Side-chain swaps in a minibinder against an S24/S26 family peptidase

The target is an S24/S26 family peptidase from Erysipelotrichales.

Target sequence: MGINTEQTKTIQIPEVTRRRIVDIHTYLPVLIDIIKSGKDVSVTVTGSSMAPFLAHLRDSIIVSPPPRQFHRGDMVFFQRQDGSYVMHRIHHLKEGKLYLVGDNQTEIEGPIDPEQVFGIVRKVIRNGKLLQKGDFWWDFFEKAWIRIVPLRPAAVKAVSIVYKLRNRQKR

Starting binder sequence: MVLVWELDPENGRLSIYEVPSPDDDDPAHRRRVFEVLFGDQARGGMSEADAAFARSIIRRLEA

Computed backbone of the complex, before any changes:
């Protein structure tokens, strides 16, 4: 006769896992609090603002607490004055302020106060592979892509045409 | 699309999934939107502090 300590009612996995929690805007404040607690958080990419580096639902990011110093090419999460939450890449710094752009965009946003940043992306899981500083595509977007903002529409279109031609050949 | 949560206290993992509907339990139809790992050195589950933190997170997600 043994004491069954496995019947804890406080920590068991819930049988109901399909509860409607909230829309996407509500979980982001929870995410921020987790990052502020010092834990790294894995987040699935939604939306297209960081394309072509990150693809909607294909890729994930690993977000860490922000550093004391920011550099061109850093991917950061920040909160705008209107309360919205945004992930963009730092284009440049000027007079202690940040100027940012999404990888899929050409319009630079700023000035943003560094205190508005609540997270920095240190690693990504891109197409099933972990990438970080030192990996080719990480360094390309961090160092090269950030410097060619006006040419991005042409570069994206050229890649799309090549992809469509490859798919035609495979028919 | 709805968000659902799953806590795995044995592995110290809290996950949130996006599913097409509350009744859809097909793994091919769900997507993990975020994941937090707590103390992975602790065998036999989460510490009391981790469990309290996870419960507070779940309470906020359900509000």

Every structure and every effect on binding described here is a computed estimate, presumably a reasonable one, and none has been measured.

1. The swap P9W, in a binder loop, leaves predicted binding about the same. The starting design, which serves as the parent until a variant improves on it, has no reliably modelled position on the target. The tryptophan rests against target I13, but this hydrophobic contact brings no clear gain, and the swap is dropped.

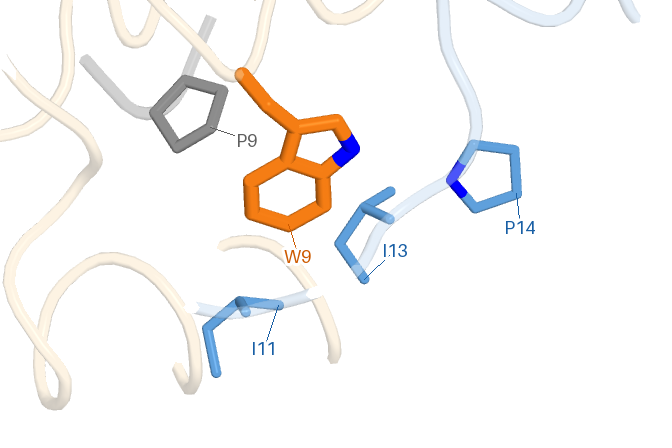
P9W beside target I11, I13 and P14, with the old side chain in gray, the new one in orange and target residues in blue. Throughout, dashed lines are the polar contacts of just the one model drawn; a bond that most other predictions lack is treated as absent in the text.

2. With D25E, the binder is predicted to bind much as before. This loop swap keeps the negative charge and extends its reach by a methylene group. Neither version docks convincingly, so no contact can be assigned.

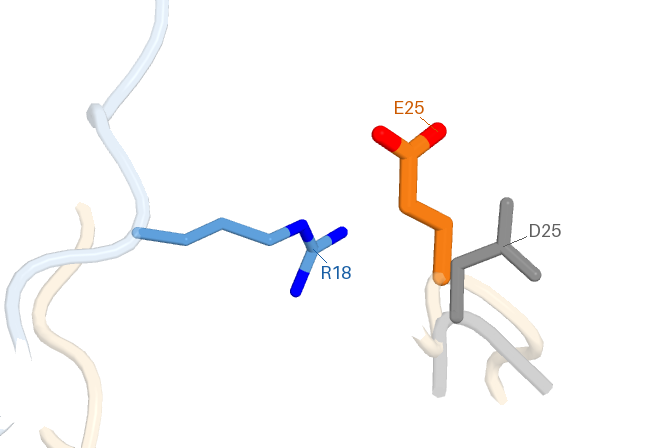
D25E with target R18.

3. I16V, V33P and E35Y together are predicted to bind worse. The first lies in the binder's second strand and the others in its third, and the complex is uncertain before and after. Proline lacks the amide hydrogen used in strand pairing and may be the liability, but the three effects cannot be separated.

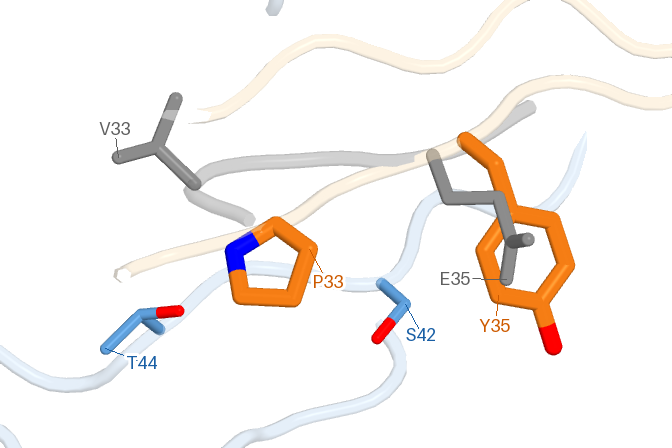
V33P and E35Y near target S42 and T44.

4. V33K makes no real difference to predicted binding. The lysine forms a backbone-to-backbone hydrogen bond with target T44, suggesting that the third strand can pair with the target there. Valine could make the same bond, and the parent is kept.

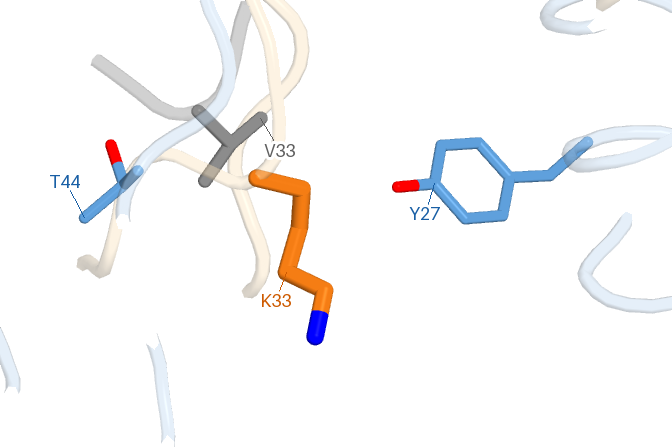
V33K with target Y27 and T44.

5. The variant carrying D25Q, R31F and R32E is predicted to bind about as well as the parent. It neutralizes a loop acid and replaces two third-strand arginines with an aromatic ring and an acid. Despite this rearrangement of charge, the binder's placement remains unresolved.

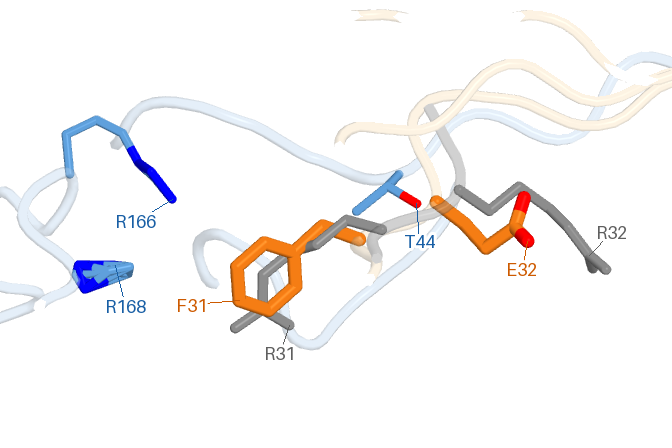
R31F and R32E near target T44, R166 and R168, with the old binder laid onto the new pose.

6. Predicted binding is essentially unchanged by V4W, in the first strand. Tryptophan offers much more surface than valine, yet the model still finds no trustworthy arrangement in which that surface meets the target.

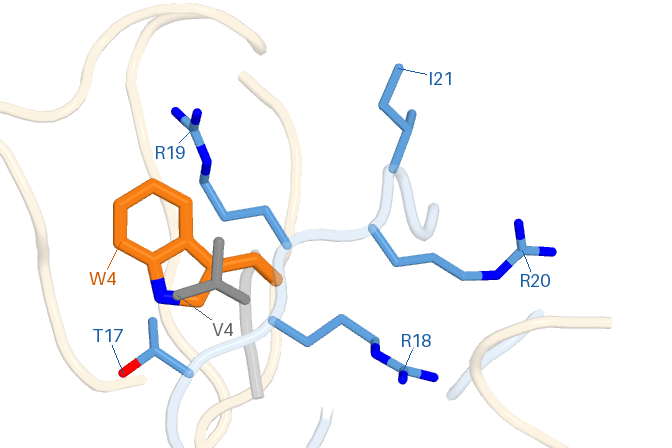
V4W alongside target T17, R18, R19, R20 and I21.

7. S21Q also has little effect on predicted binding. It lengthens a polar side chain in a binder loop, and with the docking still in doubt, no partner can be identified for either residue.

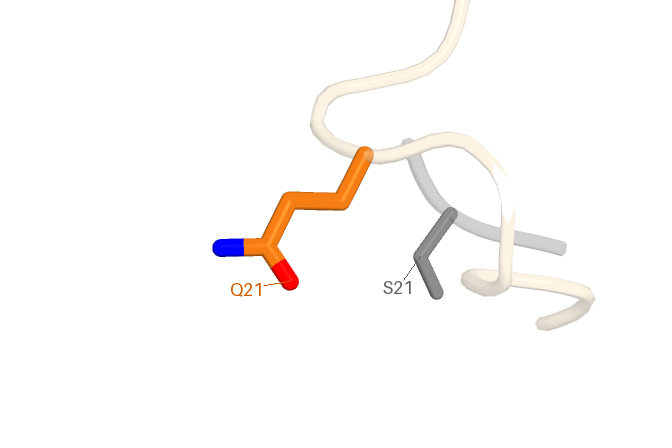
S21Q, with no target residue close enough to be drawn.

8. L7F, in the first strand, is predicted to bind far better. Where the leucine version had no dependable position, F7 makes a backbone-to-backbone hydrogen bond with target T17. That bond does not require phenylalanine, so the ring probably helps indirectly, perhaps by settling the strand against nearby hydrophobic target residues. This variant becomes the parent.

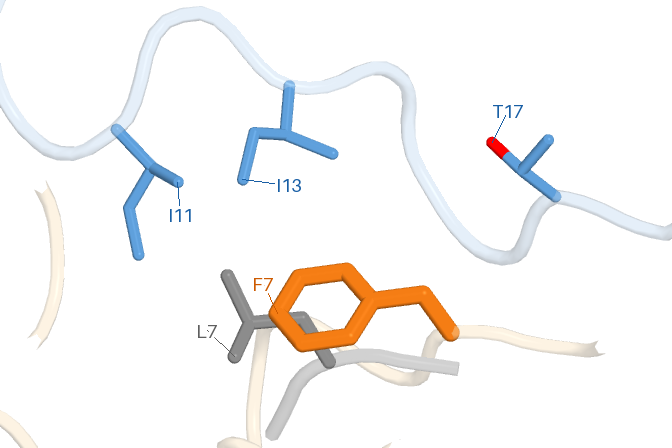
L7F with target I11, I13 and T17.

9. With E62F, near the end of the binder's helix, the design is predicted to bind better. The glutamate only grazed target T17 and R19, whereas the phenylalanine pairs its backbone with T17 and lies against R18, R19 and R20. Arginines have long aliphatic stems and flat tips, both plausible surfaces for a ring.

The binder also moves. Its M1 and L3 gain backbone pairing with target V22 and R20, respectively, and W5 bonds to the backbone of T17. In exchange, L3 leaves target I24, and W5 loses its packing and backbone bond with R19. The gain may come from both the ring and this realigned first strand. E62F is carried forward.

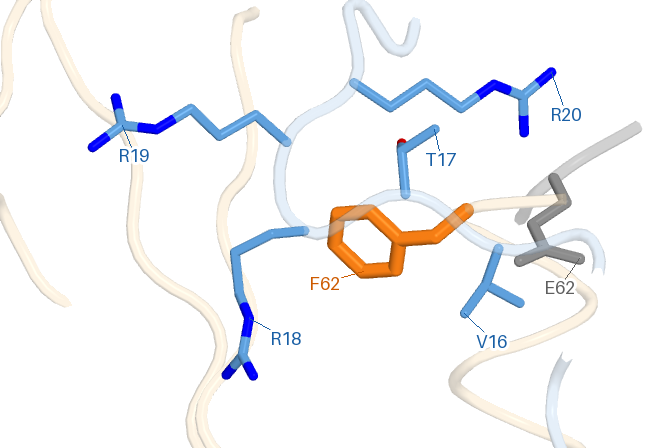
E62F against target V16, T17, R18, R19 and R20.

10. D40I, in a binder loop, is predicted to bind far worse. The aspartate has no lasting contact with the target, yet with isoleucine the binder can no longer be placed reliably. Lost contacts cannot explain this; the aspartate may instead support the loop's shape. The parent stays.

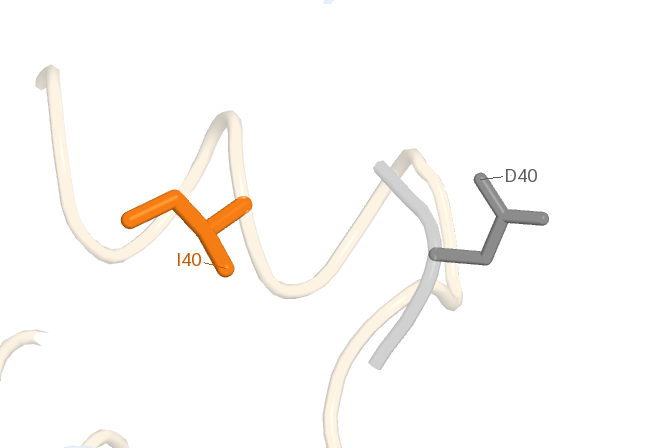
D40I, with the variant laid onto the earlier design's pose and no target residue close enough to be drawn.

11. V4D neither raises nor lowers predicted binding appreciably. Like the valine, the aspartate sits against target R18 and R19, and it adds salt bridges to both. Binder V19 and P22 also pick up contacts with R19, but W5 loses its backbone pairing with R18, and F62 comes off the same residue. The gains and losses may cancel, and valine is retained.

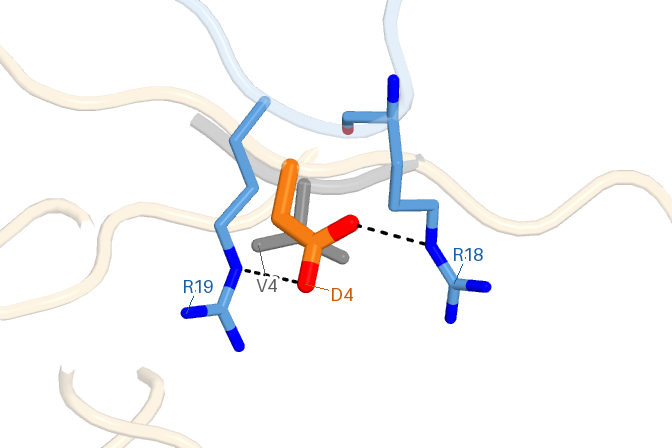
V4D with target R18 and R19.

12. Combining R31I, E35Q and S56N gives a variant predicted to bind better. In the third strand, I31 packs against target L57 as the arginine did, and Q35 keeps the backbone pairing with S42. Helix position 56 has no persistent target contact in either form. Elsewhere, the backbone of binder P22 gains a hydrogen bond to target R19. Isoleucine may suit both a strand and a leucine neighbor, but the contacts change too little to explain the gain or single out a swap. All three enter the parent.

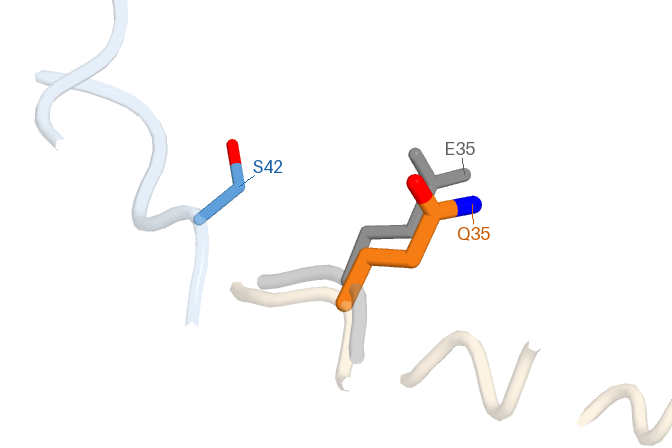
E35Q beside target S42.

13. F34D, I58A and L61I together are predicted to bind far worse. In the parent, third-strand F34 fits against a hydrophobic patch of target Y27, L31, I34, V41 and V43. On the helix, I58 covers target I13 and V16, while L61 touches T26 and V30 and bonds through its backbone to R20. The variant has no credible docked position. Placing a charge on a hydrophobic patch is a likely cause, but shrinking I58 and moving the branch point of L61 may also contribute. None is kept.

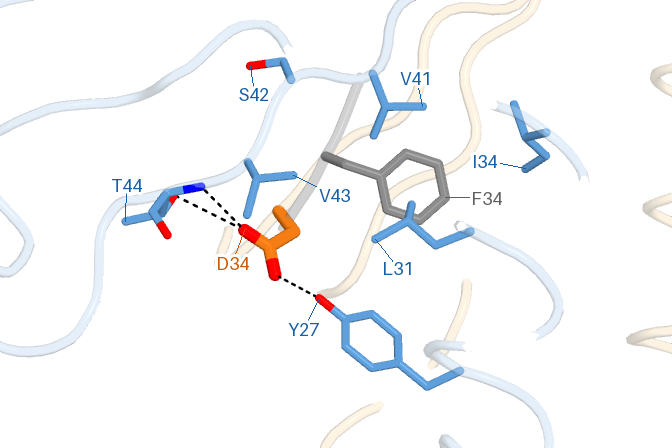
F34D among target Y27, L31, I34, V41, S42, V43 and T44.

14. The variant with M1W, P22W and Q35G is predicted to bind far worse. W1 keeps the backbone pairing with target V22 but loses methionine's packing on Y27. In the loop, W22 retains proline's contacts with target R19 and I21 and spreads over R19 and R20. G35 still pairs with target S42, and binder R32 adds a hydrogen bond to that serine. The lost Y27 contact or a strand loosened by glycine could outweigh these additions, though neither is tested alone. The parent stands.

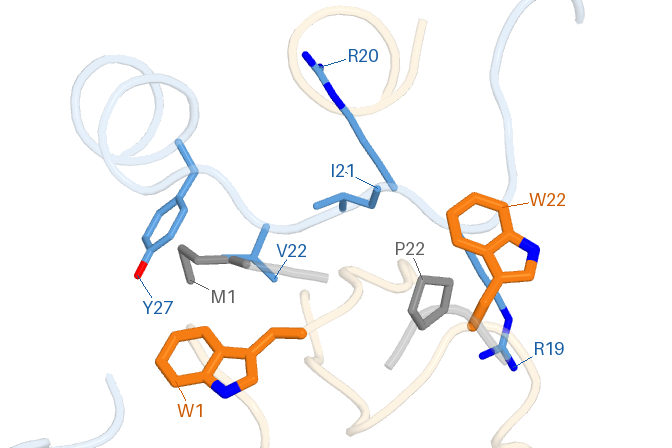
P22W and M1W with target R19, R20, I21, V22 and Y27.

15. P22L alone is predicted to bind about as well as the parent. Leucine keeps the backbone hydrogen bond to target R19 and the contact with I21, and adds packing on R19 and R20. Tryptophan made the same contacts, which hints that the preceding loss arose at position 1 or 35, although its greater bulk remains a possible cause. Proline stays.

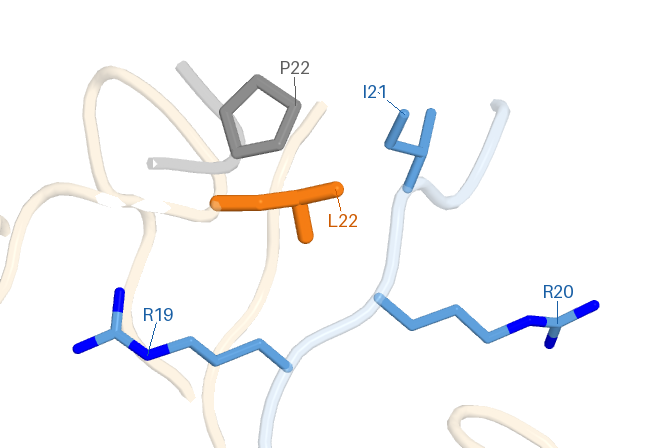
P22L with target R19, R20 and I21.

16. D40I, now made in the parent from variant 12, is predicted to bind far worse. The aspartate again has no stable target contact, while this time the isoleucine reaches target V22 and Y27 as the binder shifts. Binder D24 loses its backbone hydrogen bond to target R19, I31 leaves L57, and F34 leaves Y27. Both attempts fit the idea that the aspartate helps maintain the binding arrangement indirectly, and it is kept.

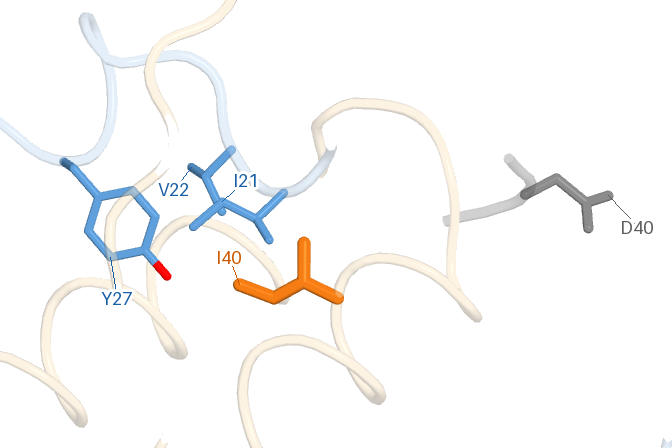
D40I near target I21, V22 and Y27, with the old binder laid onto the new pose.

17. With F62H, the design is predicted to bind far worse. Histidine touches only target R20, giving up phenylalanine's packing on R18 and R19 and its backbone bond with T17. The first strand slides as well: binder L3 now pairs with target V22 instead of R20, W5 pairs with R20, and V4 packs against it, while M1 loses V22 and Y27. The smaller, more polar ring seems unable to hold the parent's alignment, so F62 stays.

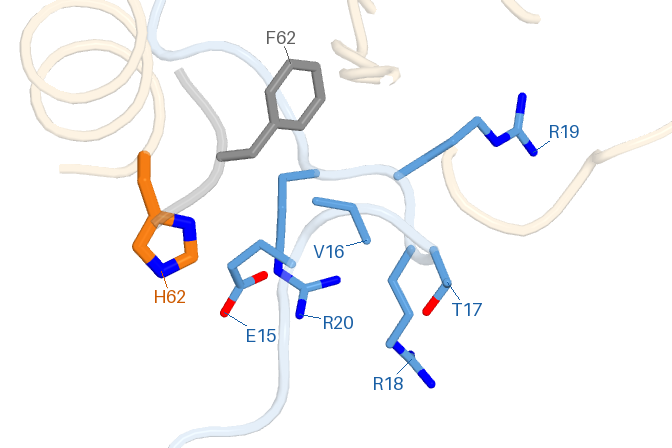
F62H with target E15, V16, T17, R18, R19 and R20.

18. I57V, in the helix, barely alters predicted binding. Isoleucine reaches target V30 and I34, whereas the shorter valine touches only I34. The contact with V30 therefore appears dispensable here, but removing it offers no advantage, and the parent is retained.

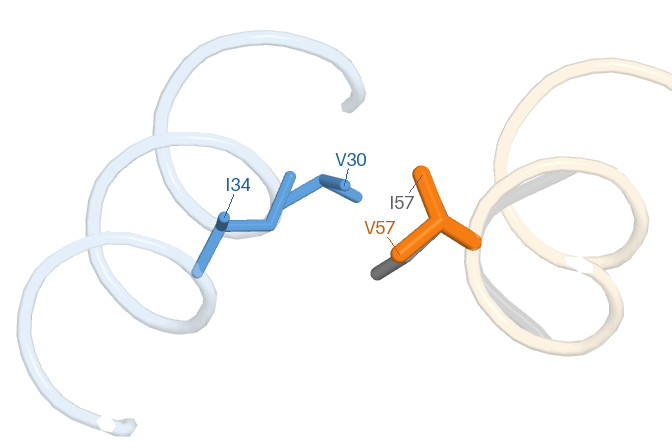
I57V with target V30 and I34.

The best design overall is variant 12, which carries L7F, R31I, E35Q, S56N and E62F. It is predicted to bind far better than the starting design, with a confidently modelled interface.

Final binder sequence: MVLVWEFDPENGRLSIYEVPSPDDDDPAHRIRVFQVLFGDQARGGMSEADAAFARNIIRRLFA

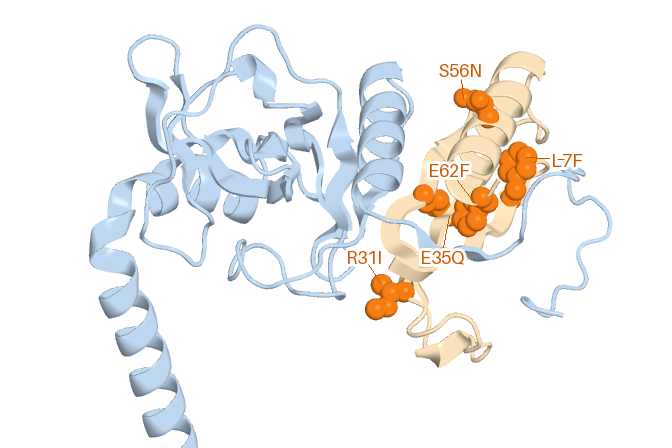
The whole final complex, with the target in pale blue, the binder in pale orange and side chains that differ from the start as orange spheres.

The predictions favor a binder that pairs its backbone with two stretches of the target. Binder M1, L3 and W5 pair with target V22, R20 and R18, while binder V33, Q35 and L37 pair with target T44, S42 and D40. Residues comfortable in a strand seem the safest choice here, since the combinations that put proline or glycine in the third strand are predicted to bind worse.

The clearest side-chain preferences are for phenylalanine at binder positions 7 and 62. In the final model, F7 packs on target I11, and F62 lies across R18 to R20, where both glutamate and histidine fare worse. Hydrophobic residues also appear suited to position 34, on the patch around target Y27 and V43, to position 58, on I13 and V16, and to position 61, on T26 and V30, although these three were only changed together. Binder E10, D25, D50, R59 and R60 form modelled salt bridges with target K9, R19, K39, E15 and D33, respectively, but their individual value is unestablished.

The predictions favor keeping aspartate over isoleucine at binder position 40, despite its lack of steady contact, and they caution against a polar ring at 62 or a charge at 34. Extra salt bridges at position 4 and extra packing at 22 bring no expected gain. What this target appears to want most is well-aligned backbone pairing, held in place by aromatic and aliphatic side chains.